# Reading a minibinder interface on a peptidase M15A domain

A tryptophan near the start of a helix marks one end of the binding site on our target, a bacterial peptidase M15A C-terminal domain-containing protein. From there, a largely hydrophobic surface runs along the helix to a strand and the target's tail.

Target sequence: MTKNYFSQSEESCRCCGCGGLVPDFREKLNKAREKAGIPFVLTSAFRCEKYNREVGGSETSSHLAGLAVDIKCTDGWSRFKILSALLEVGFCRIGIGKTFIHVDDDLTKPQGVVWDYYRKQ

Starting minibinder, 66 residues: MKEIPFDLEEFVELWKKAYELFLKLRKNGNGKFKTNGSNGDLTLSFLLDFILDILYKRKKEREKKE

This is the structural model for those sequences.
Amino acid sequence: MTKNYFSQSEESCRCCGCGGLVPDFREKLNKAREKAGIPFVLTSAFRCEKYNREVGGSETSSHLAGLAVDIKCTDGWSRFKILSALLEVGFCRIGIGKTFIHVDDDLTKPQGVVWDYYRKQ
Amino acid sequence: MKEIPFDLEEFVELWKKAYELFLKLRKNGNGKFKTNGSNGDLTLSFLLDFILDILYKRKKEREKKE
């Protein structure tokens, strides 16, 4: 049985403290955290509409639905452990940033994809 | 500008090969590929960038054929 590694405040919108992660998404994220064996420091989780606009998020952002997180990632070992764990538990939408990894379980979007935020526009 | 997605299975294939190579280079320790202290992190970051560059080039080649 996978324990919960994330507090309510970690899952909630940083500007207003509202919202949280969809339970099934949280469960899968906790499994990945346990497999990775290192802390997942969330730089973003649920985002309310106001905050999403302020940070330049898409109007269709999965963060608005509580189906996405951005995990802090600033070194190669952490990146390997986090990516490997996310892949192992079956996430199939992964975005790779310079300082973070985005993962979501948004079934309204294309599945089986990886993208980056920094190499090509 | 929207993200340009790559195929996840293609990424996973390259990712696994690159990591296996990294572990072999670290473990052999012959000095030619050895990193100084924490520089293994920089090597892993370089390998990820290399994989993304490969995927980007493959995607562009497929688009030229169309």

All structures and outcomes here are computed predictions about the interface, not measurements. Each round makes substitutions in the baseline, the best design so far. Residues belong to the binder unless identified as the target's.

## The N-terminal loop and the target strand

The binder's opening loop lies along the target strand, where Phe6 forms a backbone hydrogen bond with target Val114. Binder helices 1 and 3 cover the neighbouring surface.

Round 1, p.Glu3Ser/p.Leu8Phe/p.Asp53Glu, is predicted to be damaging. In the baseline, Glu3 rests against target Trp115 and Tyr117, Leu8 nestles among target Leu87, Cys92, Gly112 and Val113, and Asp53 forms a salt bridge with target Arg119. The variant cannot be placed reliably, so crowding by the larger Phe8 is only a possibility. The starting design stays.

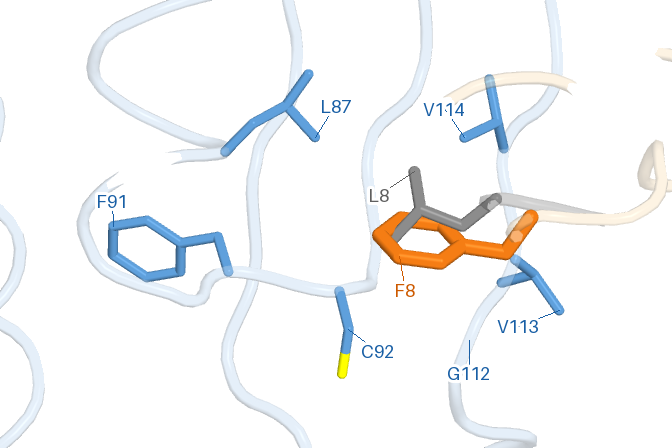
Binder p.Leu8Phe near target Leu87, Cys92 and Val113, with the old side chain gray, the new one orange and target residues blue. The close-ups each come from a single predicted structure, whose polar contacts are dashed; the text follows the consensus of the predictions, so the two can differ.

Round 2, p.Glu3Tyr/p.Leu8Ile, comes out ahead in the prediction and becomes the baseline. Tyr3 offers a ring to target Trp115 and Tyr117 and also reaches target Lys120. Ile8, in helix 1, keeps leucine's contacts, including a backbone hydrogen bond to target Gly112, and adds target Val114, against which Phe6 stops packing. Either the aromatic surface or the altered branching could account for the gain.

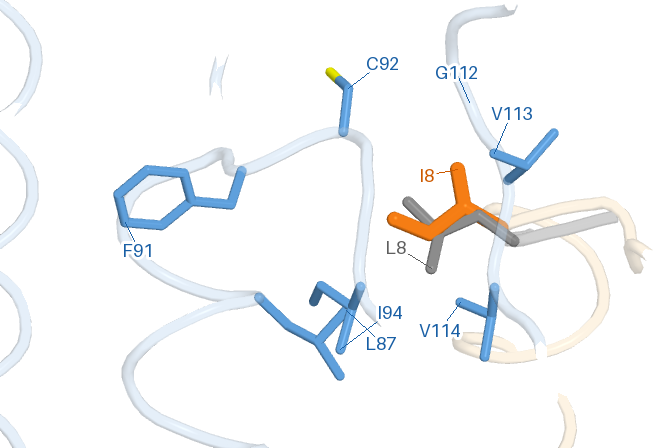
Binder p.Leu8Ile among target Leu87, Cys92, Val113 and Val114.

Round 3, p.Lys2Gly/p.Pro5Leu/p.Phe50Met/p.Asp53Tyr, outperforms the baseline in silico, and all four substitutions are kept. Gly2 removes a positive charge near target Lys120. Where Pro5 touches only target Val113, Leu5 also covers target Pro110 and Trp115, and Phe6 regains its packing. In helix 3, position 50 still has no lasting contact and position 53 gives up its salt bridge. Reduced repulsion and wider hydrophobic coverage plausibly outweigh that loss.

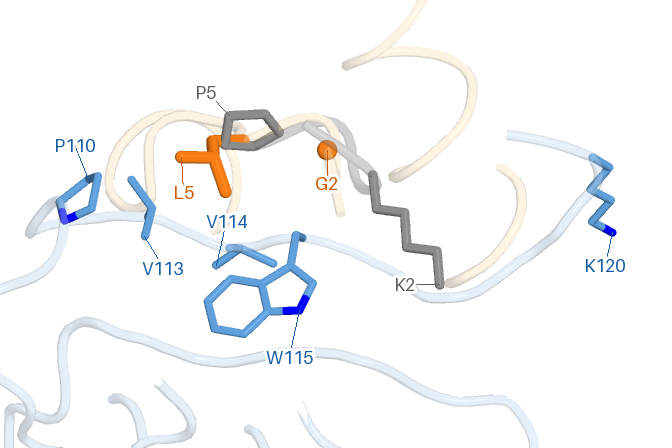
Binder p.Lys2Gly/p.Pro5Leu with target Pro110, Val113, Trp115 and Lys120.

Round 4, p.Leu5Tyr/p.Leu52Pro, underperforms in silico and is dropped. Tyr5 meets the same partners as leucine, but Pro52 only grazes target Asp116, which Leu52 lies against. Elsewhere, Phe6 and Phe11 lose packing, and Trp15 loses a hydrogen bond to target Ser84. Proline lacks the backbone hydrogen-bond donor that a helix relies on, so distortion of helix 3 is a reasonable suspect.

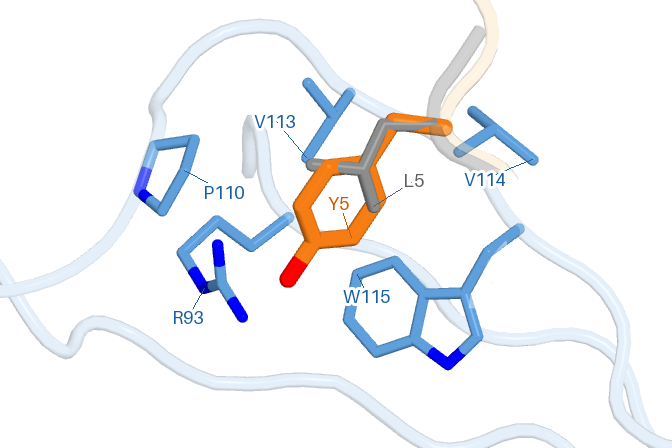
Binder p.Leu5Tyr beside target Pro110, Val113 and Trp115.

Round 5, p.Phe6Tyr/p.Tyr56Trp, is predicted to be tolerated, leaving the baseline unchanged. Tyr6 preserves both the backbone bond and the packing with target Val114. Trp56 adds a contact from helix 3 to target Arg119, yet the pair brings no clear benefit.

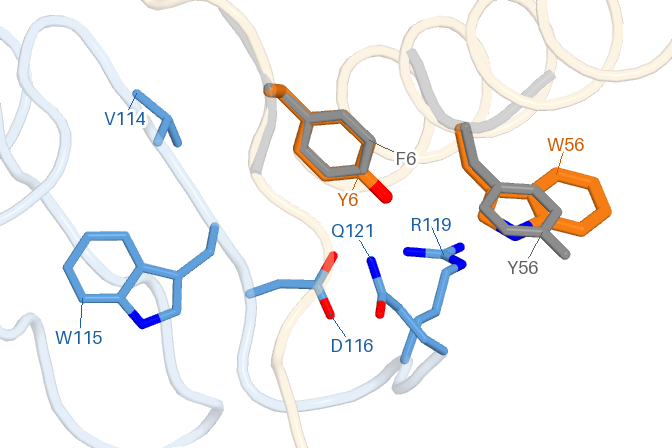
Binder p.Phe6Tyr/p.Tyr56Trp with target Val114, Trp115 and Arg119.

## The helical face

Round 6, p.Gly37Tyr/p.Asp41Ser, is predicted to be advantageous and is carried forward. Both positions lie in helix 3. Gly37 has no stable partner, whereas Tyr37 lies against target Asp75 and Trp77, our landmark tryptophan, and hydrogen-bonds to both. Ser41 makes fewer contacts than aspartate but retains a hydrogen bond to the backbone of target Gly76, without placing a negative charge beside target Asp75. New packing and relief of repulsion may both contribute.

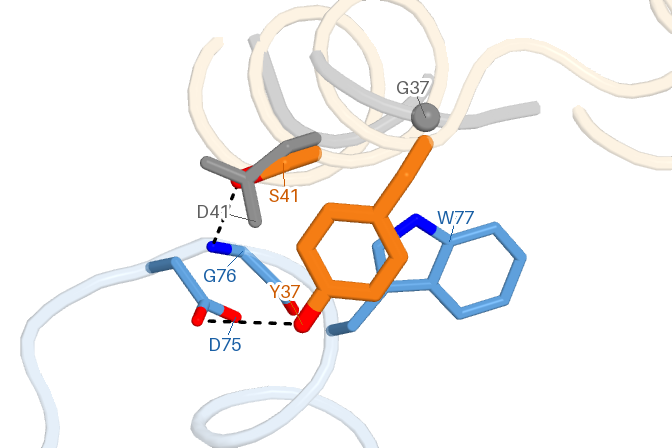
Binder p.Gly37Tyr/p.Asp41Ser at target Asp75, Gly76 and Trp77.

Round 7, p.Val12Arg/p.Trp15Leu/p.Asp49Glu, gives a design more likely to bind, by the model, and it becomes the baseline. In helix 1, Arg12 keeps valine's contact with target Leu87 and adds a hydrogen bond to that residue's backbone. Leu15 gives up the bond to target Ser84 but still covers target Phe80 and Leu83, and Phe11 now reaches the latter too. Glu49 merely brushes target Tyr118. The smaller Leu15 may let the helix settle closer, though its effect is not isolated.

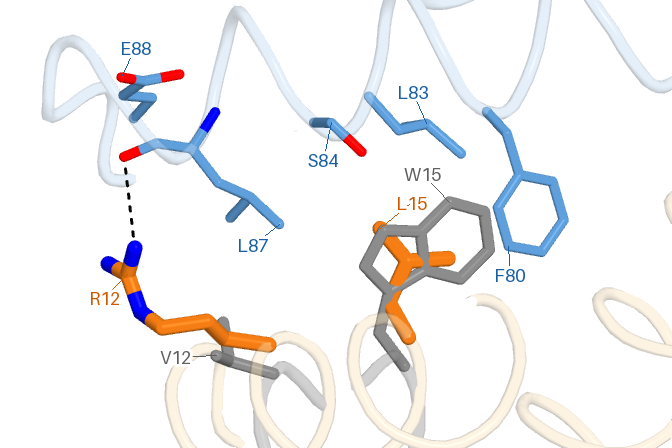
Binder p.Val12Arg/p.Trp15Leu along target Phe80, Leu83, Ser84 and Leu87.

Round 8, p.Phe6Val/p.Lys17Met/p.Gly40Asp, comes out level in the prediction and is not adopted. Val6 keeps both interactions with target Val114, suggesting that backbone pairing matters more here than a ring. Met17 stays off the interface. Asp40 makes fuller contact with target Trp77 than glycine does, while nearby hydrogen bonds rearrange.

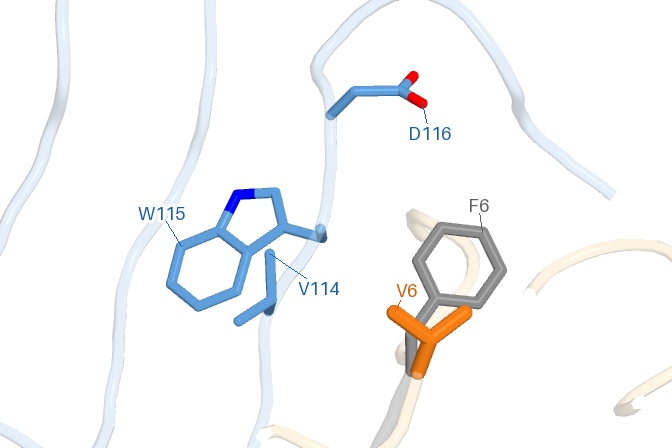
Binder p.Phe6Val beside target Val114, Trp115 and Asp116.

Round 9, p.Phe46Val/p.Tyr53Asp/p.Leu55Ala, falls far behind in the prediction and is discarded. Asp53 restores the salt bridge to target Arg119, but Leu48 and Leu52 both lose target Ile96, and Phe11 loses target Leu83. Positions 46 and 55 make no steady contact before or after, so shrinking them may weaken the binder's own packing and shift its helices.

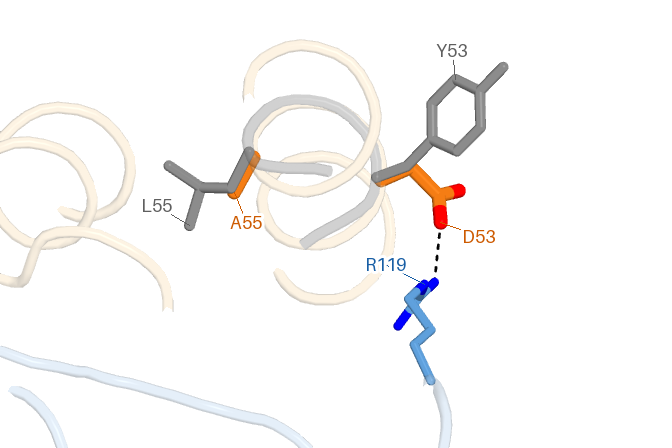
Binder p.Tyr53Asp/p.Leu55Ala with target Arg119.

Round 10, p.Arg12Phe/p.Leu48Phe, is predicted to be severely damaging, and the baseline stands. No dependable pose emerges, so we can reason only from the old contacts. Phenylalanine cannot supply Arg12's side-chain hydrogen bond, and it may be too bulky for Leu48's place among target Arg79, Leu83 and Ile96.

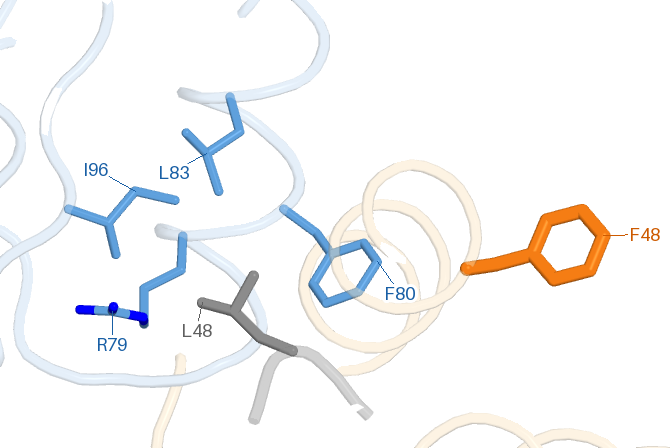
Binder p.Leu48Phe, overlaid on the baseline pose, among target Arg79, Phe80, Leu83 and Ile96.

Round 11, p.Leu5Met/p.Leu48Asp, makes the design far less likely to bind, by the model, and is set aside. Met5 retains leucine's partners. Asp48 gains a salt bridge with target Arg79 but abandons target Leu83 and Ile96, while Tyr37 and Ser41 each lose a hydrogen bond. The likely cost is putting a charge in a largely hydrophobic site, where an ion pair may not repay the loss of water.

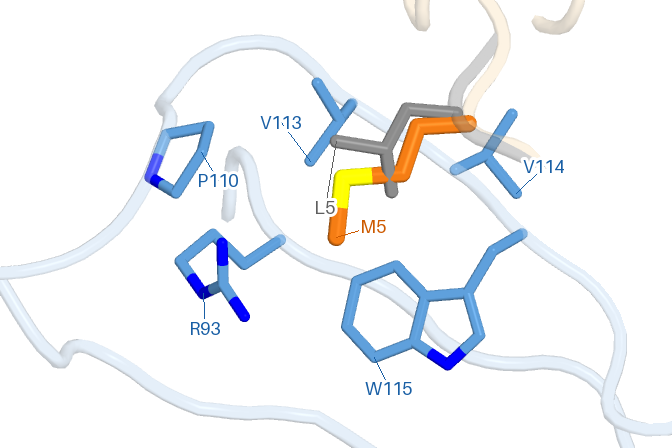
Binder p.Leu5Met against target Pro110, Val113 and Trp115.

## The target's tail and the adjoining surface

Round 12, p.Tyr3Arg/p.Ile4Asp/p.Phe6Ile/p.Tyr56Glu, underperforms in silico and is not kept. Arg3 holds tyrosine's partners and adds a hydrogen bond to the backbone of target Asp116, while Ile6 maintains the strand pairing. However, Asp4 loses isoleucine's packing along target Arg119, Lys120 and Gln121, and Gly2 loses its backbone bond to target Gln121. Glu56 pairs with target Arg119 but approaches the like charge of target Asp116. The new polar contacts apparently do not make up for a looser hold on the tail.

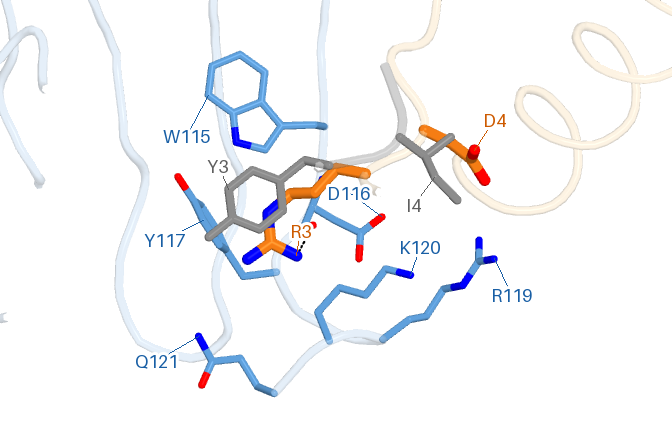
Binder p.Tyr3Arg/p.Ile4Asp with target Trp115, Tyr117, Arg119, Lys120 and Gln121.

Round 13, p.Tyr3Phe/p.Ser41Gln/p.Leu48Ile, comes out behind in the prediction, so the baseline remains. Lacking the hydroxyl, Phe3 no longer reaches target Lys120, and the longer Gln41 loses the bond to target Gly76. Ile48 exchanges target Leu83 and Ile96 for target Phe80. Even conservative substitutions can alter the fit, and any of these could be responsible.

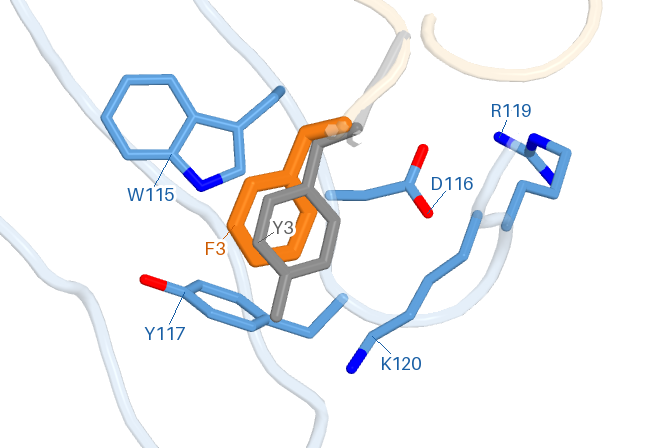
Binder p.Tyr3Phe near target Trp115, Tyr117 and Lys120.

Round 14, p.Phe6Met/p.Leu15Ala/p.Phe22Ile/p.Ser41Asp, underperforms by a wide margin in silico and is rejected. Its placement is too uncertain for us to read contacts. Plausibly, Ala15 is too short to cover target Phe80 and Leu83, Ile22 cannot replace a ring against target Trp77, and Asp41 revives the repulsion with target Asp75.

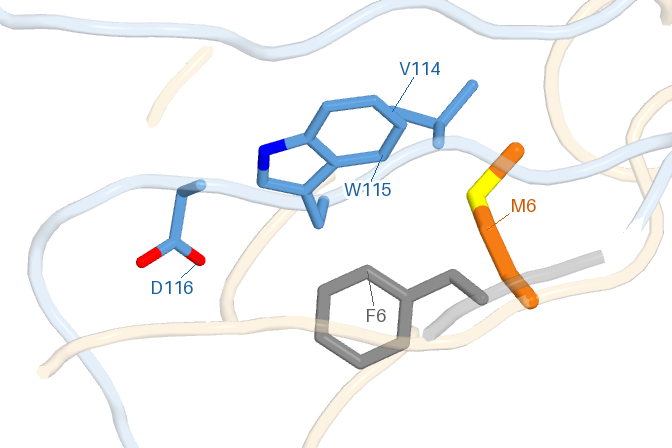
Binder p.Phe6Met, overlaid on the baseline pose, beside target Val114, Trp115 and Asp116.

## Along binder helix 3

Round 15, p.Tyr56Val/p.Glu66Gln, is predicted to be tolerated but does not replace the baseline. Val56 keeps only a glancing contact with target Arg119, which now forms a salt bridge with Glu49. Terminal position 66 has no steady partner in either form. Leu52 loses target Ile96, so that contact alone seems dispensable.

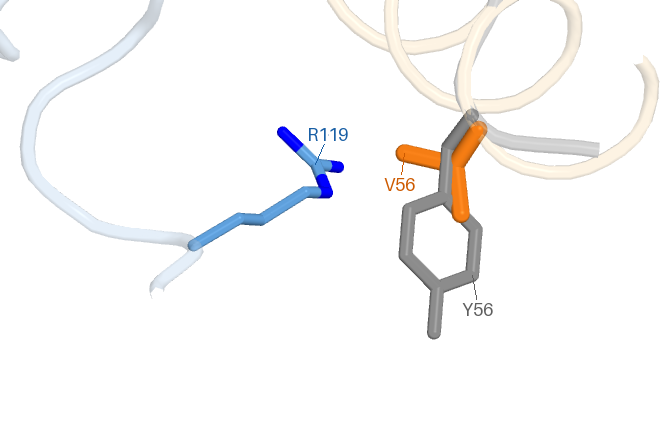
Binder p.Tyr56Val next to target Arg119.

Round 16, p.Gly2Thr/p.Leu44Ile, is predicted to be damaging and is dropped. Thr2 preserves the backbone bond to target Gln121. Ile44 still meets target Gly76 and Phe80 but loses target Trp77, and Leu52 again parts from target Ile96. Branching closer to the backbone may deny isoleucine the reach of leucine, although Thr2 could share the blame.

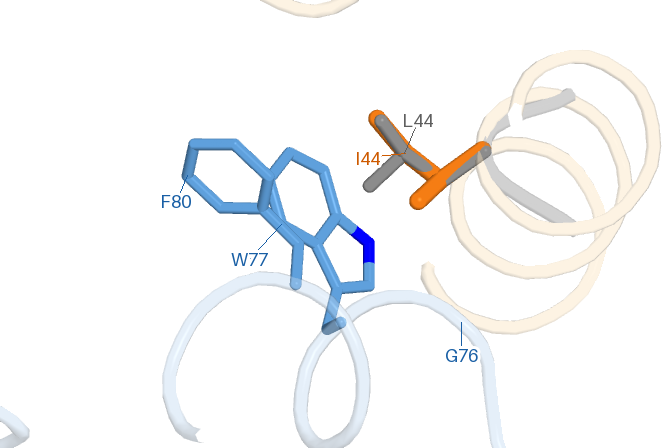
Binder p.Leu44Ile among target Gly76, Trp77 and Phe80.

## The whole interface

The best design is the baseline established in round 7, which comes out far ahead of the start in the prediction. It combines the substitutions of rounds 2, 3, 6 and 7, and its interface is modelled with confidence.

Final sequence: MGYILFDIEEFRELLKKAYELFLKLRKNGNGKFKTNYSNGSLTLSFLLEMILYILYKRKKEREKKE

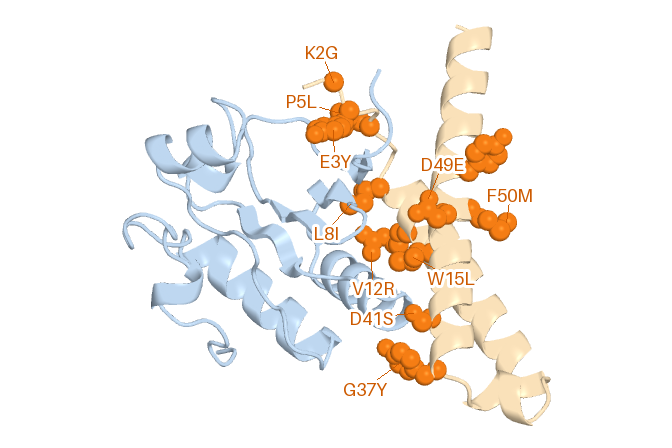
The final complex, with the target pale blue, the binder pale orange and side chains that differ from the start as orange spheres.

Along the target's strand and tail, the predictions favor backbone pairing from binder positions 2, 6 and 8, supported by Tyr3, Ile4, Leu5 and Ile8. Position 6 accepts phenylalanine, tyrosine or valine. Over the target helix, they favor a hydrophobic face of Phe11, Leu15, Phe22, Leu44 and Leu48, edged with hydrogen bonds from Arg12, Tyr37 and a small, neutral Ser41.

Because the substitutions come in groups, the cautions are inferences. The predictions favor keeping leucine at 44 and 48, retaining bulk at 46 and 55, and avoiding both proline in helix 3 and like charges beside target Asp75 or Lys120. Designs that gain a salt bridge while surrendering several hydrophobic contacts fare worse in silico.